A helical minibinder for an archaeal copper-binding protein

The target was a copper-binding protein from Archaea, possibly a single domain of it.

Target sequence: MKKAAILLALLFLASCAEELPPSPPAPGETTPVQTGQLTEVTIEGFAFNPPVVTIRAGESVRFKNLDRVTHTATGDSFDTGPLASGESKEITFDTPGTYDYICTPHPNMKGKIVVQ

Starting binder, 63 residues: DNEEKMLRLILKYYIKIMEALKQGKRKEADKLFEEFMVELSPVATNEQMREVHKAFDEMLEAA

Structure prediction before any mutation:
Amino acid sequence: MKKAAILLALLFLASCAEELPPSPPAPGETTPVQTGQLTEVTIEGFAFNPPVVTIRAGESVRFKNLDRVTHTATGDSFDTGPLASGESKEITFDTPGTYDYICTPHPNMKGKIVVQ
Amino acid sequence: DNEEKMLRLILKYYIKIMEALKQGKRKEADKLFEEFMVELSPVATNEQMREVHKAFDEMLEAA
Repeated sequence: MKKAAILLALLFLASCAEELPPSPPAPGETTPVQTGQLTEVTIEGFAFNPPVVTIRAGESVRFKNLDRVTHTATGDSFDTGPLASGESKEITFDTPGTYDYICTPHPNMKGKIVVQ
Repeated sequence: DNEEKMLRLILKYYIKIMEALKQGKRKEADKLFEEFMVELSPVATNEQMREVHKAFDEMLEAA
């Protein structure tokens, strides 16, 4: 009885196709951060927040996992490795460029670091 | 087809996690939750992943 009720609730959640607001607003409004500041990207809800950050060469990004499950931020030239719930890692970007990245266990999670 | 696969995964892991929690095996339940979210990724949108993650997180918190 209780197990059947929970399954029905999960099915409703899984099939509740409320069109989420197209939640990424167009990429655009990056918040500029001060030179020498540590920029934080939080990992929550199977997303990187903000999904696009802009920093200057020599600055760092801190990736912090706020989900219960493990996430990574993994690009061609950097990798935080596995971040357990509540863990964080700082990555320093010395060379200007655009650095796309994903979460390896959940590859539909995508982000970008723009280094000027 | 992805919806059917997703529902099968939800049922499979709900049963396994509830059995682990009933036996007091919290670390096993946490490991099963990790595995579930990896297996769900190819058949669910990120928004569905978030919804399922929230539901199971609440279940684990209540246990």

The site lay in target loops and comprised Gly45, Phe46, Asp67 to Thr70, and Pro105 to Met109. The binder faced it with its second and third helices, while its first lay against the target's N-terminal segment. All structures were computer models, and binding effects were predicted from them rather than measured. Each step was compared with the reference, the best design up to then.

In step 1, changing the binder's Ile10 to Ala and Val38 to Ser was expected to weaken binding greatly. Ile10 had rested on target Leu10, and Val38 had grazed target Pro105 and His106. The variant could not be placed reliably. Both changes removed hydrophobic bulk, and either could have been responsible.

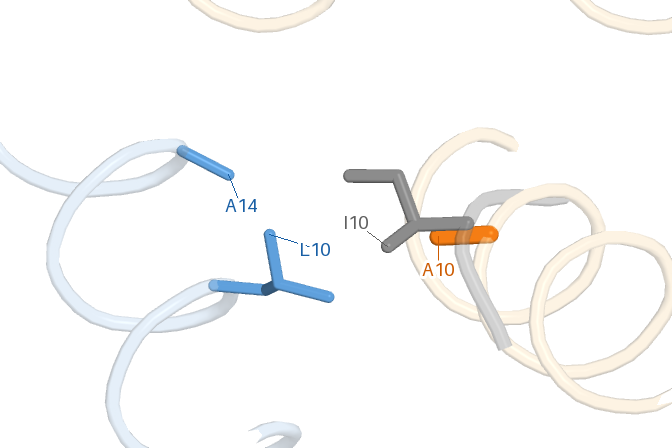
Ile10 to Ala on the earlier pose near target Leu10 and Ala14, with the old side chain gray, the new one orange and target residues blue. Dashes in these pictures mark polar contacts in a single prediction; only those that persist from model to model count as bonds in the text.

In step 2, Met49 to Val with His53 to Phe made a poorer predicted binder than the reference. Met49 had leaned on target Phe46. His53 had contacted target Phe46, Asp67, Arg68 and Val69, and hydrogen-bonded to the Arg68 backbone. The new pose was uncertain, but Val has less reach than Met, and the Phe ring cannot make that bond.

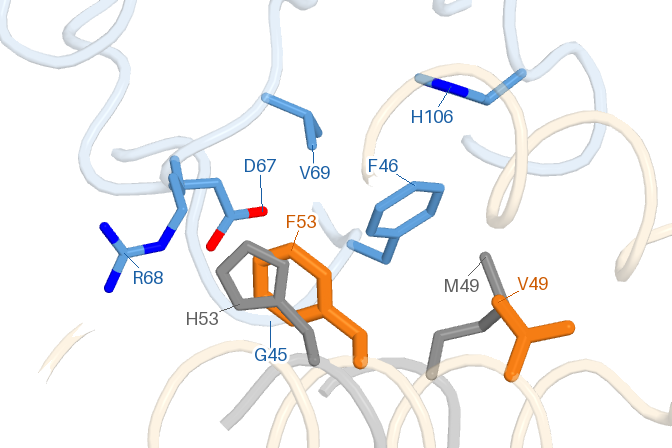
Met49 to Val and His53 to Phe, with target Phe46, Asp67, Arg68 and Val69.

In step 3, with Asp57 changed to Arg, modelled recognition of the target was far poorer. Asp57 had lain against target Arg68 and formed a salt bridge with it. No dependable pose emerged, plausibly because the change brought two positive charges together.

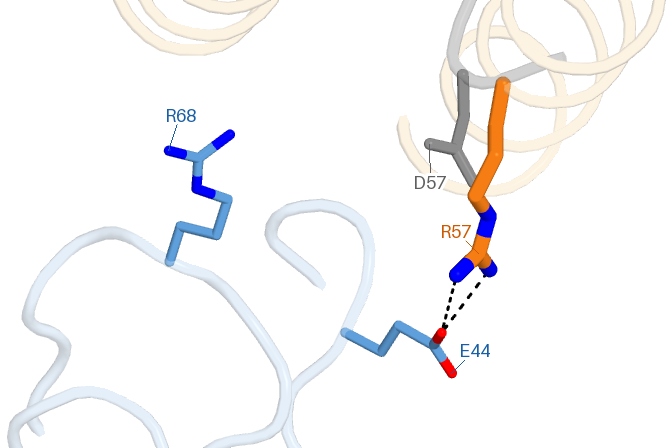
Asp57 to Arg, with target Glu44 and Arg68.

The step 4 variant, Met6 to Lys with Asn46 to Gly, was predicted to bind much less avidly. Binder Met6 had touched target Ala14, while binder Asn46 had contacted target Asn108 and hydrogen-bonded to its backbone. The model found no settled arrangement. Putting a charge at a nonpolar contact or deleting the bonding amide could each have hurt.

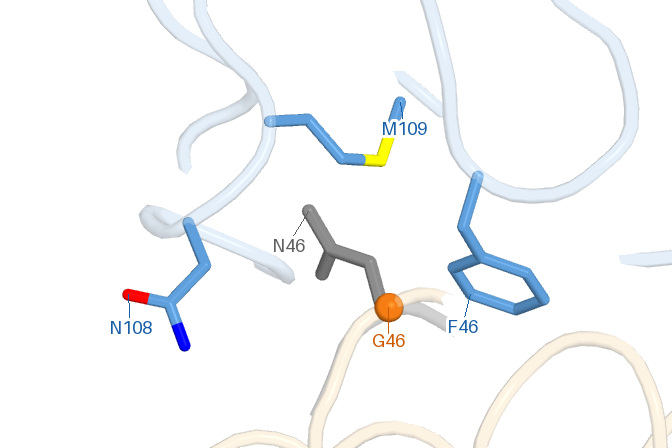
Asn46 to Gly on the earlier pose, with target Phe46, Asn108 and Met109.

In step 5, His53 to Arg was expected to give far weaker binding. It left no trustworthy pose. Arg was probably too long for the niche that His had filled between target Phe46 and Val69, and it would have carried positive charge toward target Arg68.

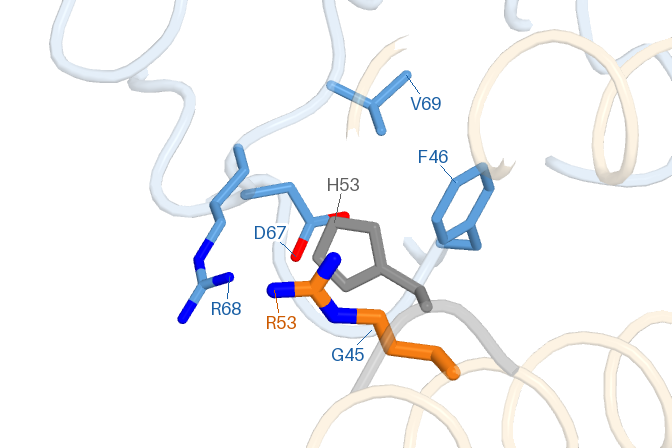
His53 to Arg, with target Phe46, Asp67, Arg68 and Val69.

When step 6 introduced Met37 to Ile and Asn46 to Leu, the computed verdict was severe impairment. Met37 had covered target Phe46 and Val69, which the shorter, branched Ile might reach less well. Leu resembles Asn in shape, but its side chain cannot bond to the backbone of target Asn108. The placement was unreliable, and the two effects could not be separated.

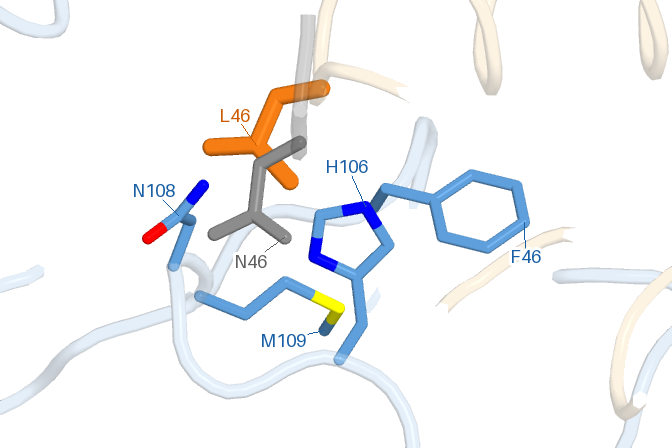
Asn46 to Leu, with target Phe46, His106, Asn108 and Met109.

In step 7, Asp30 to Glu with Arg50 to Lys was expected to improve binding. Asp30 had only brushed target Arg68, whereas Glu, one carbon longer, formed a salt bridge with it. Lys50 lay against target Gly45 as Arg had, and binder Ile10 and Phe56 lost contact with target Leu10. The salt bridge was a plausible explanation, though neither change was tested alone. Both entered the reference.

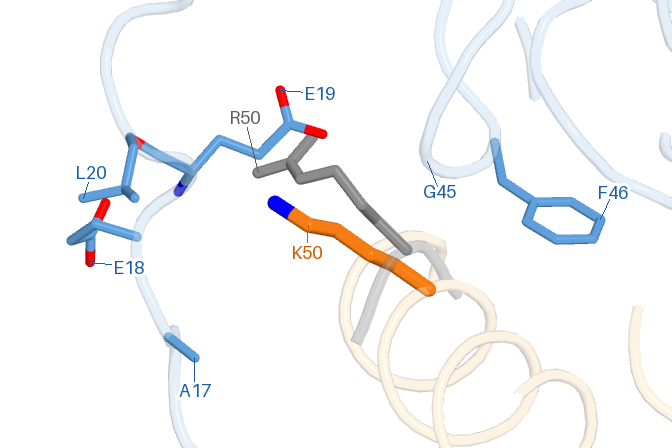
Arg50 to Lys, with target Leu20, Gly45 and Phe46.

In step 8, Leu7 to Glu with Glu34 to Phe made a much poorer binder in the predictions. Binder Leu7 had no persistent target contact in this reference. Glu34 had nestled against target Val69 and Thr70, hydrogen-bonding to both the side chain and backbone of Thr70. The variant's pose was unresolved. Phe could supply neither bond, although a charge at position 7 might also have disturbed the binder.

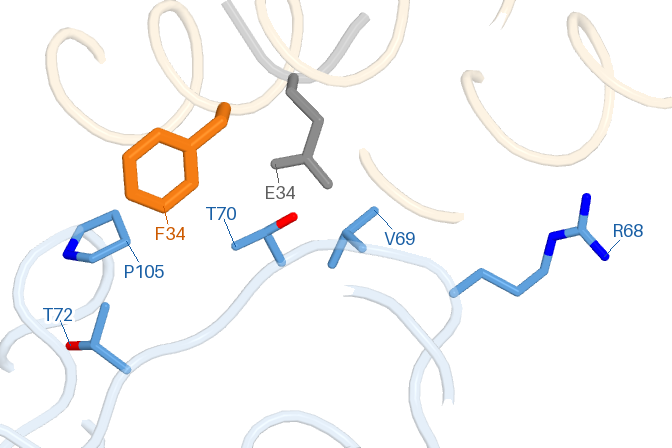
Glu34 to Phe, with target Arg68, Val69 and Thr70.

In step 9, with Tyr14 changed to Leu, predicted recognition was poorer. Tyr14 had no lasting target contact in the reference, and Leu only skimmed target Ile6. The binder shifted, bringing Phe56 onto target Arg68, which lost its packing with Asp57 and its salt bridge with Glu61. The effect therefore seemed indirect, perhaps arising from how the helices fitted together.

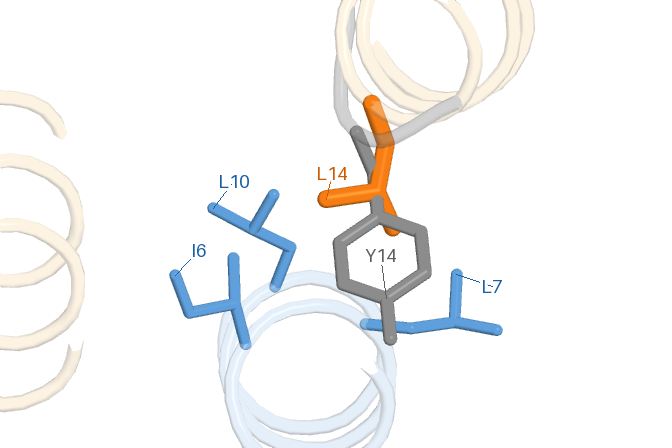
Tyr14 to Leu, with the old binder laid onto the new pose beside target Ile6, Leu7 and Leu10.

The step 10 variant, Ala55 to Phe, was predicted to bind more avidly. Ala55 had made no regular contact with the target, and the larger ring reached target Ile6 only lightly. So small a contact did not readily explain the gain. Phe55 joined Glu30 and Lys50 in the reference.

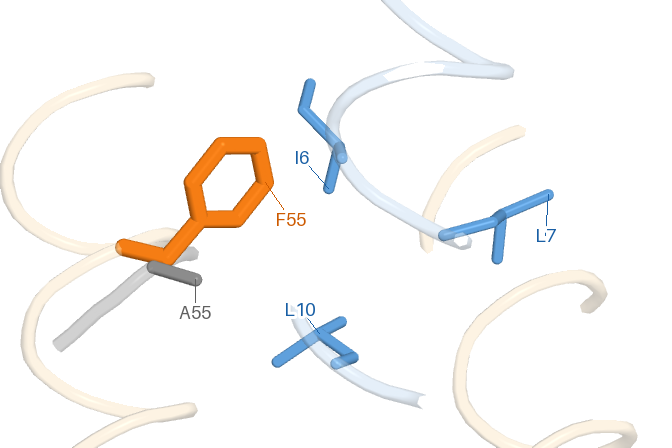
Ala55 to Phe, with target Ile6, Leu7 and Leu10.

In step 11, Met49 to Leu with Glu58 to Lys was expected to give much weaker binding. Met49 had pressed on target Phe46, while Glu58 had no consistent partner on the target. No credible pose was found. Branched Leu may have fitted the ring less well than flexible Met, but the charge reversal could also have mattered.

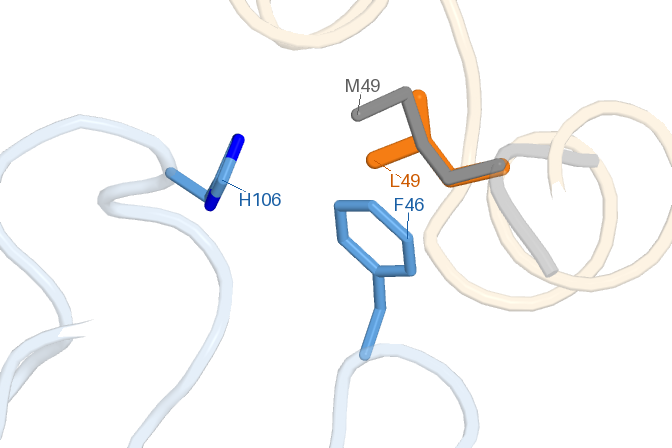
Met49 to Leu, with target Phe46 and His106.

For Met37 to Ala in step 12, the computed verdict was a large impairment. Ala still touched target Phe46 but no longer reached Val69. The binder moved: Phe33 and Asp57 stopped packing against target Arg68, Phe56 settled there instead, and His53 lost target Val69. The long Met side chain had apparently helped seat its neighbors.

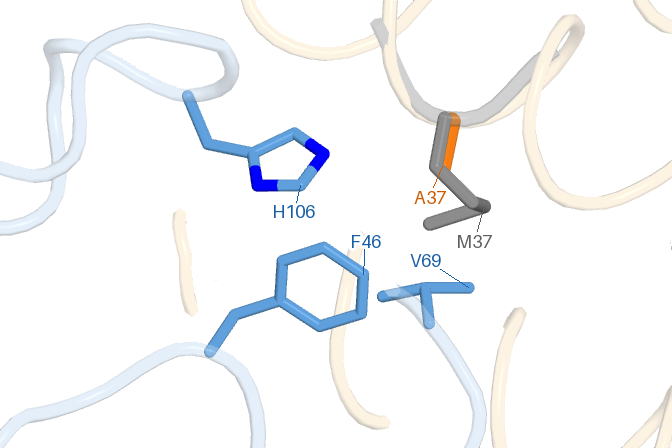
Met37 to Ala, with target Phe46, Val69 and His106.

In step 13, Asp57 to Val was expected to weaken binding sharply. The variant had no well-defined pose. Val could not replace the salt bridge to target Arg68, which this reference seemed to depend on.

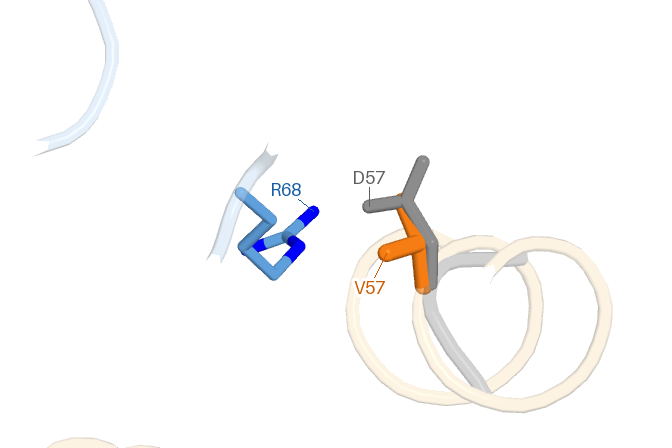
Asp57 to Val on the earlier pose, with target Arg68.

In step 14, Glu34 to Ile made a far poorer predicted binder. Its position on the target was uncertain. Ile might have suited target Val69, but it could not reproduce the hydrogen bonds to Thr70. With no second change involved, this suggested that Glu34 supplied more than packing.

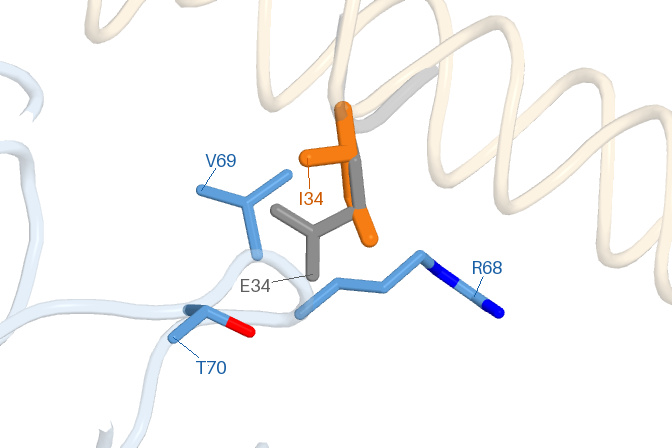
Glu34 to Ile on the earlier pose, with target Arg68, Val69 and Thr70.

In step 15, with Asn46 changed to Ala and Asp57 to Glu, modelled recognition was much poorer. Ala lacked the amide that had bonded to target Asn108, while Glu kept the charge facing target Arg68 but extended it farther. Without a reliable pose or a test of each alone, the loss could not be assigned to either.

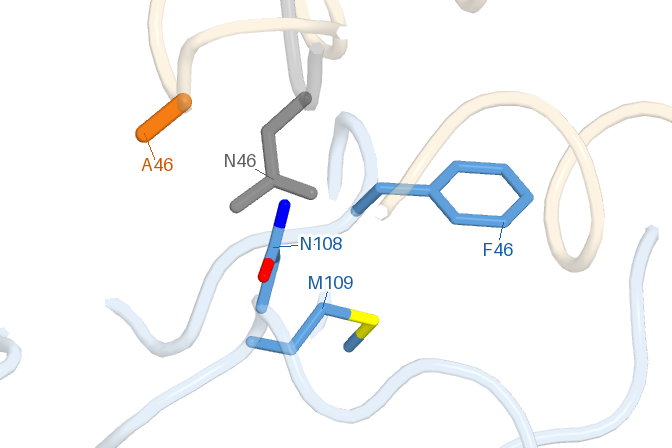
Asn46 to Ala, with target Phe46, Asn108 and Met109.

Step 16 repeated His53 to Arg on the updated reference, and the variant was predicted to bind far less avidly. Again no convincing pose replaced the fit of His against target Phe46 and Asp67 to Val69. The changes carried forward had evidently not made a long, positive side chain acceptable there.

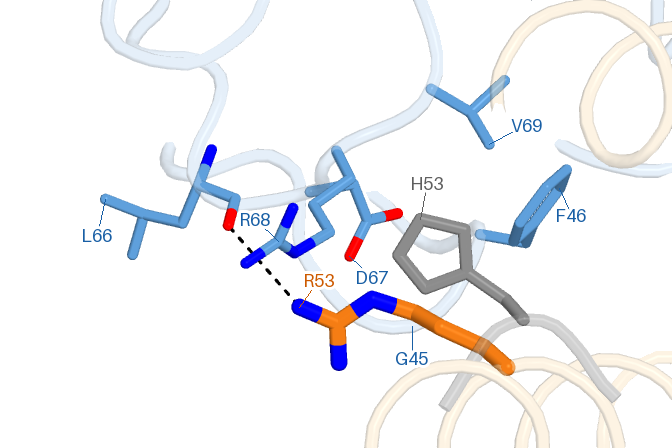
His53 to Arg, with target Gly45, Phe46 and Leu66 to Val69.

In step 17, Glu34 to Asn with His53 to Gln was expected to give far weaker binding. The shorter Asn kept the contact with target Val69 and the bond to the Thr70 backbone, but lost the packing and side-chain bond with Thr70. Gln53 gave up packing on target Val69, kept the Arg68 backbone bond, and added bonds to Asp67 and the Val69 backbone. The binder shifted, and target Arg68 lost its packing with Phe33 and Asp57 and its salt bridge with Glu61. New contacts from binder Asn46, Met49 and Phe56 apparently did not compensate.

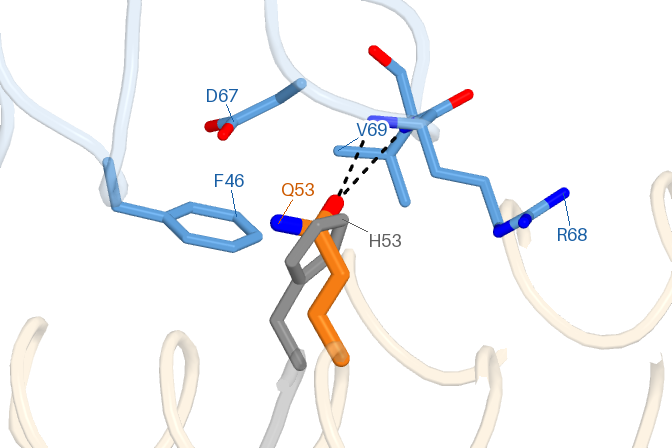
His53 to Gln, with target Phe46, Asp67, Arg68 and Val69.

When step 18 combined His53 to Gln with Asp57 to Val, the computed verdict was improvement. Gln53 lay against target Phe46 and Asp67 and hydrogen-bonded to Asp67 and the backbones of Arg68 and Val69, where His had bonded only to Arg68. Val57 kept the packing on target Arg68 without the salt bridge, and binder Asn46 gained contact with target Phe46. Val57 alone had fared badly on the same reference, so the added bonds of Gln53 probably made that bridge dispensable. Both changes were kept.

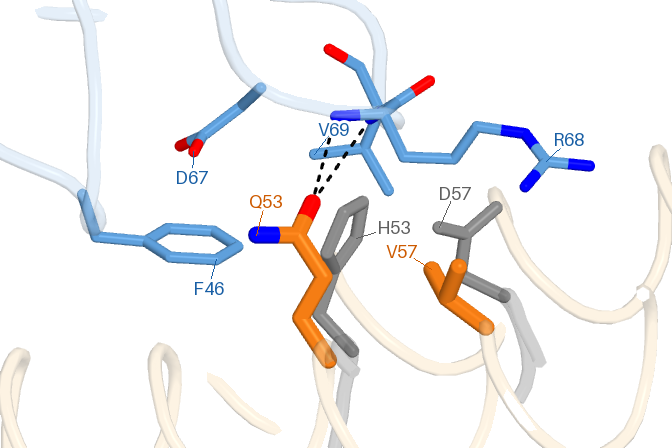
His53 to Gln and Asp57 to Val, with target Phe46, Asp67, Arg68 and Val69.

The step 18 design was the best overall, carrying Glu30, Lys50, Gln53, Phe55 and Val57. Its interface was modelled with confidence, and its predicted binding was far better than that of the starting binder.

Final sequence: DNEEKMLRLILKYYIKIMEALKQGKRKEAEKLFEEFMVELSPVATNEQMKEVQKFFVEMLEAA

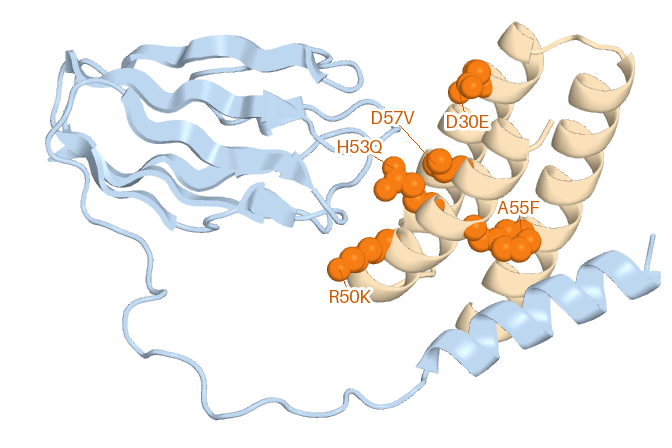
The final complex, with the target pale blue, the binder pale orange and the side chains that differ from the start as orange spheres.

The predictions favored nonpolar side chains over target Phe46 and Val69, supplied by binder Phe33, Met37 and Met49. Around these they favored polar groups matched to the loops: Glu34 for target Thr70, Gln53 for target Asp67 and the adjoining backbone, and Asn46 for target Asn108, although Asn46 was never changed alone. Target Arg68 was best met by acidic Glu30 and Glu61, with Val favored at 57 only alongside Gln53. Binder Tyr14 and Phe55 were also preferred, despite having little direct contact. The predictions argued against Arg at binder positions 53 or 57, nonpolar residues at 34, trimming Met37 to Ala, and removing the Asp57 salt bridge without a compensating change.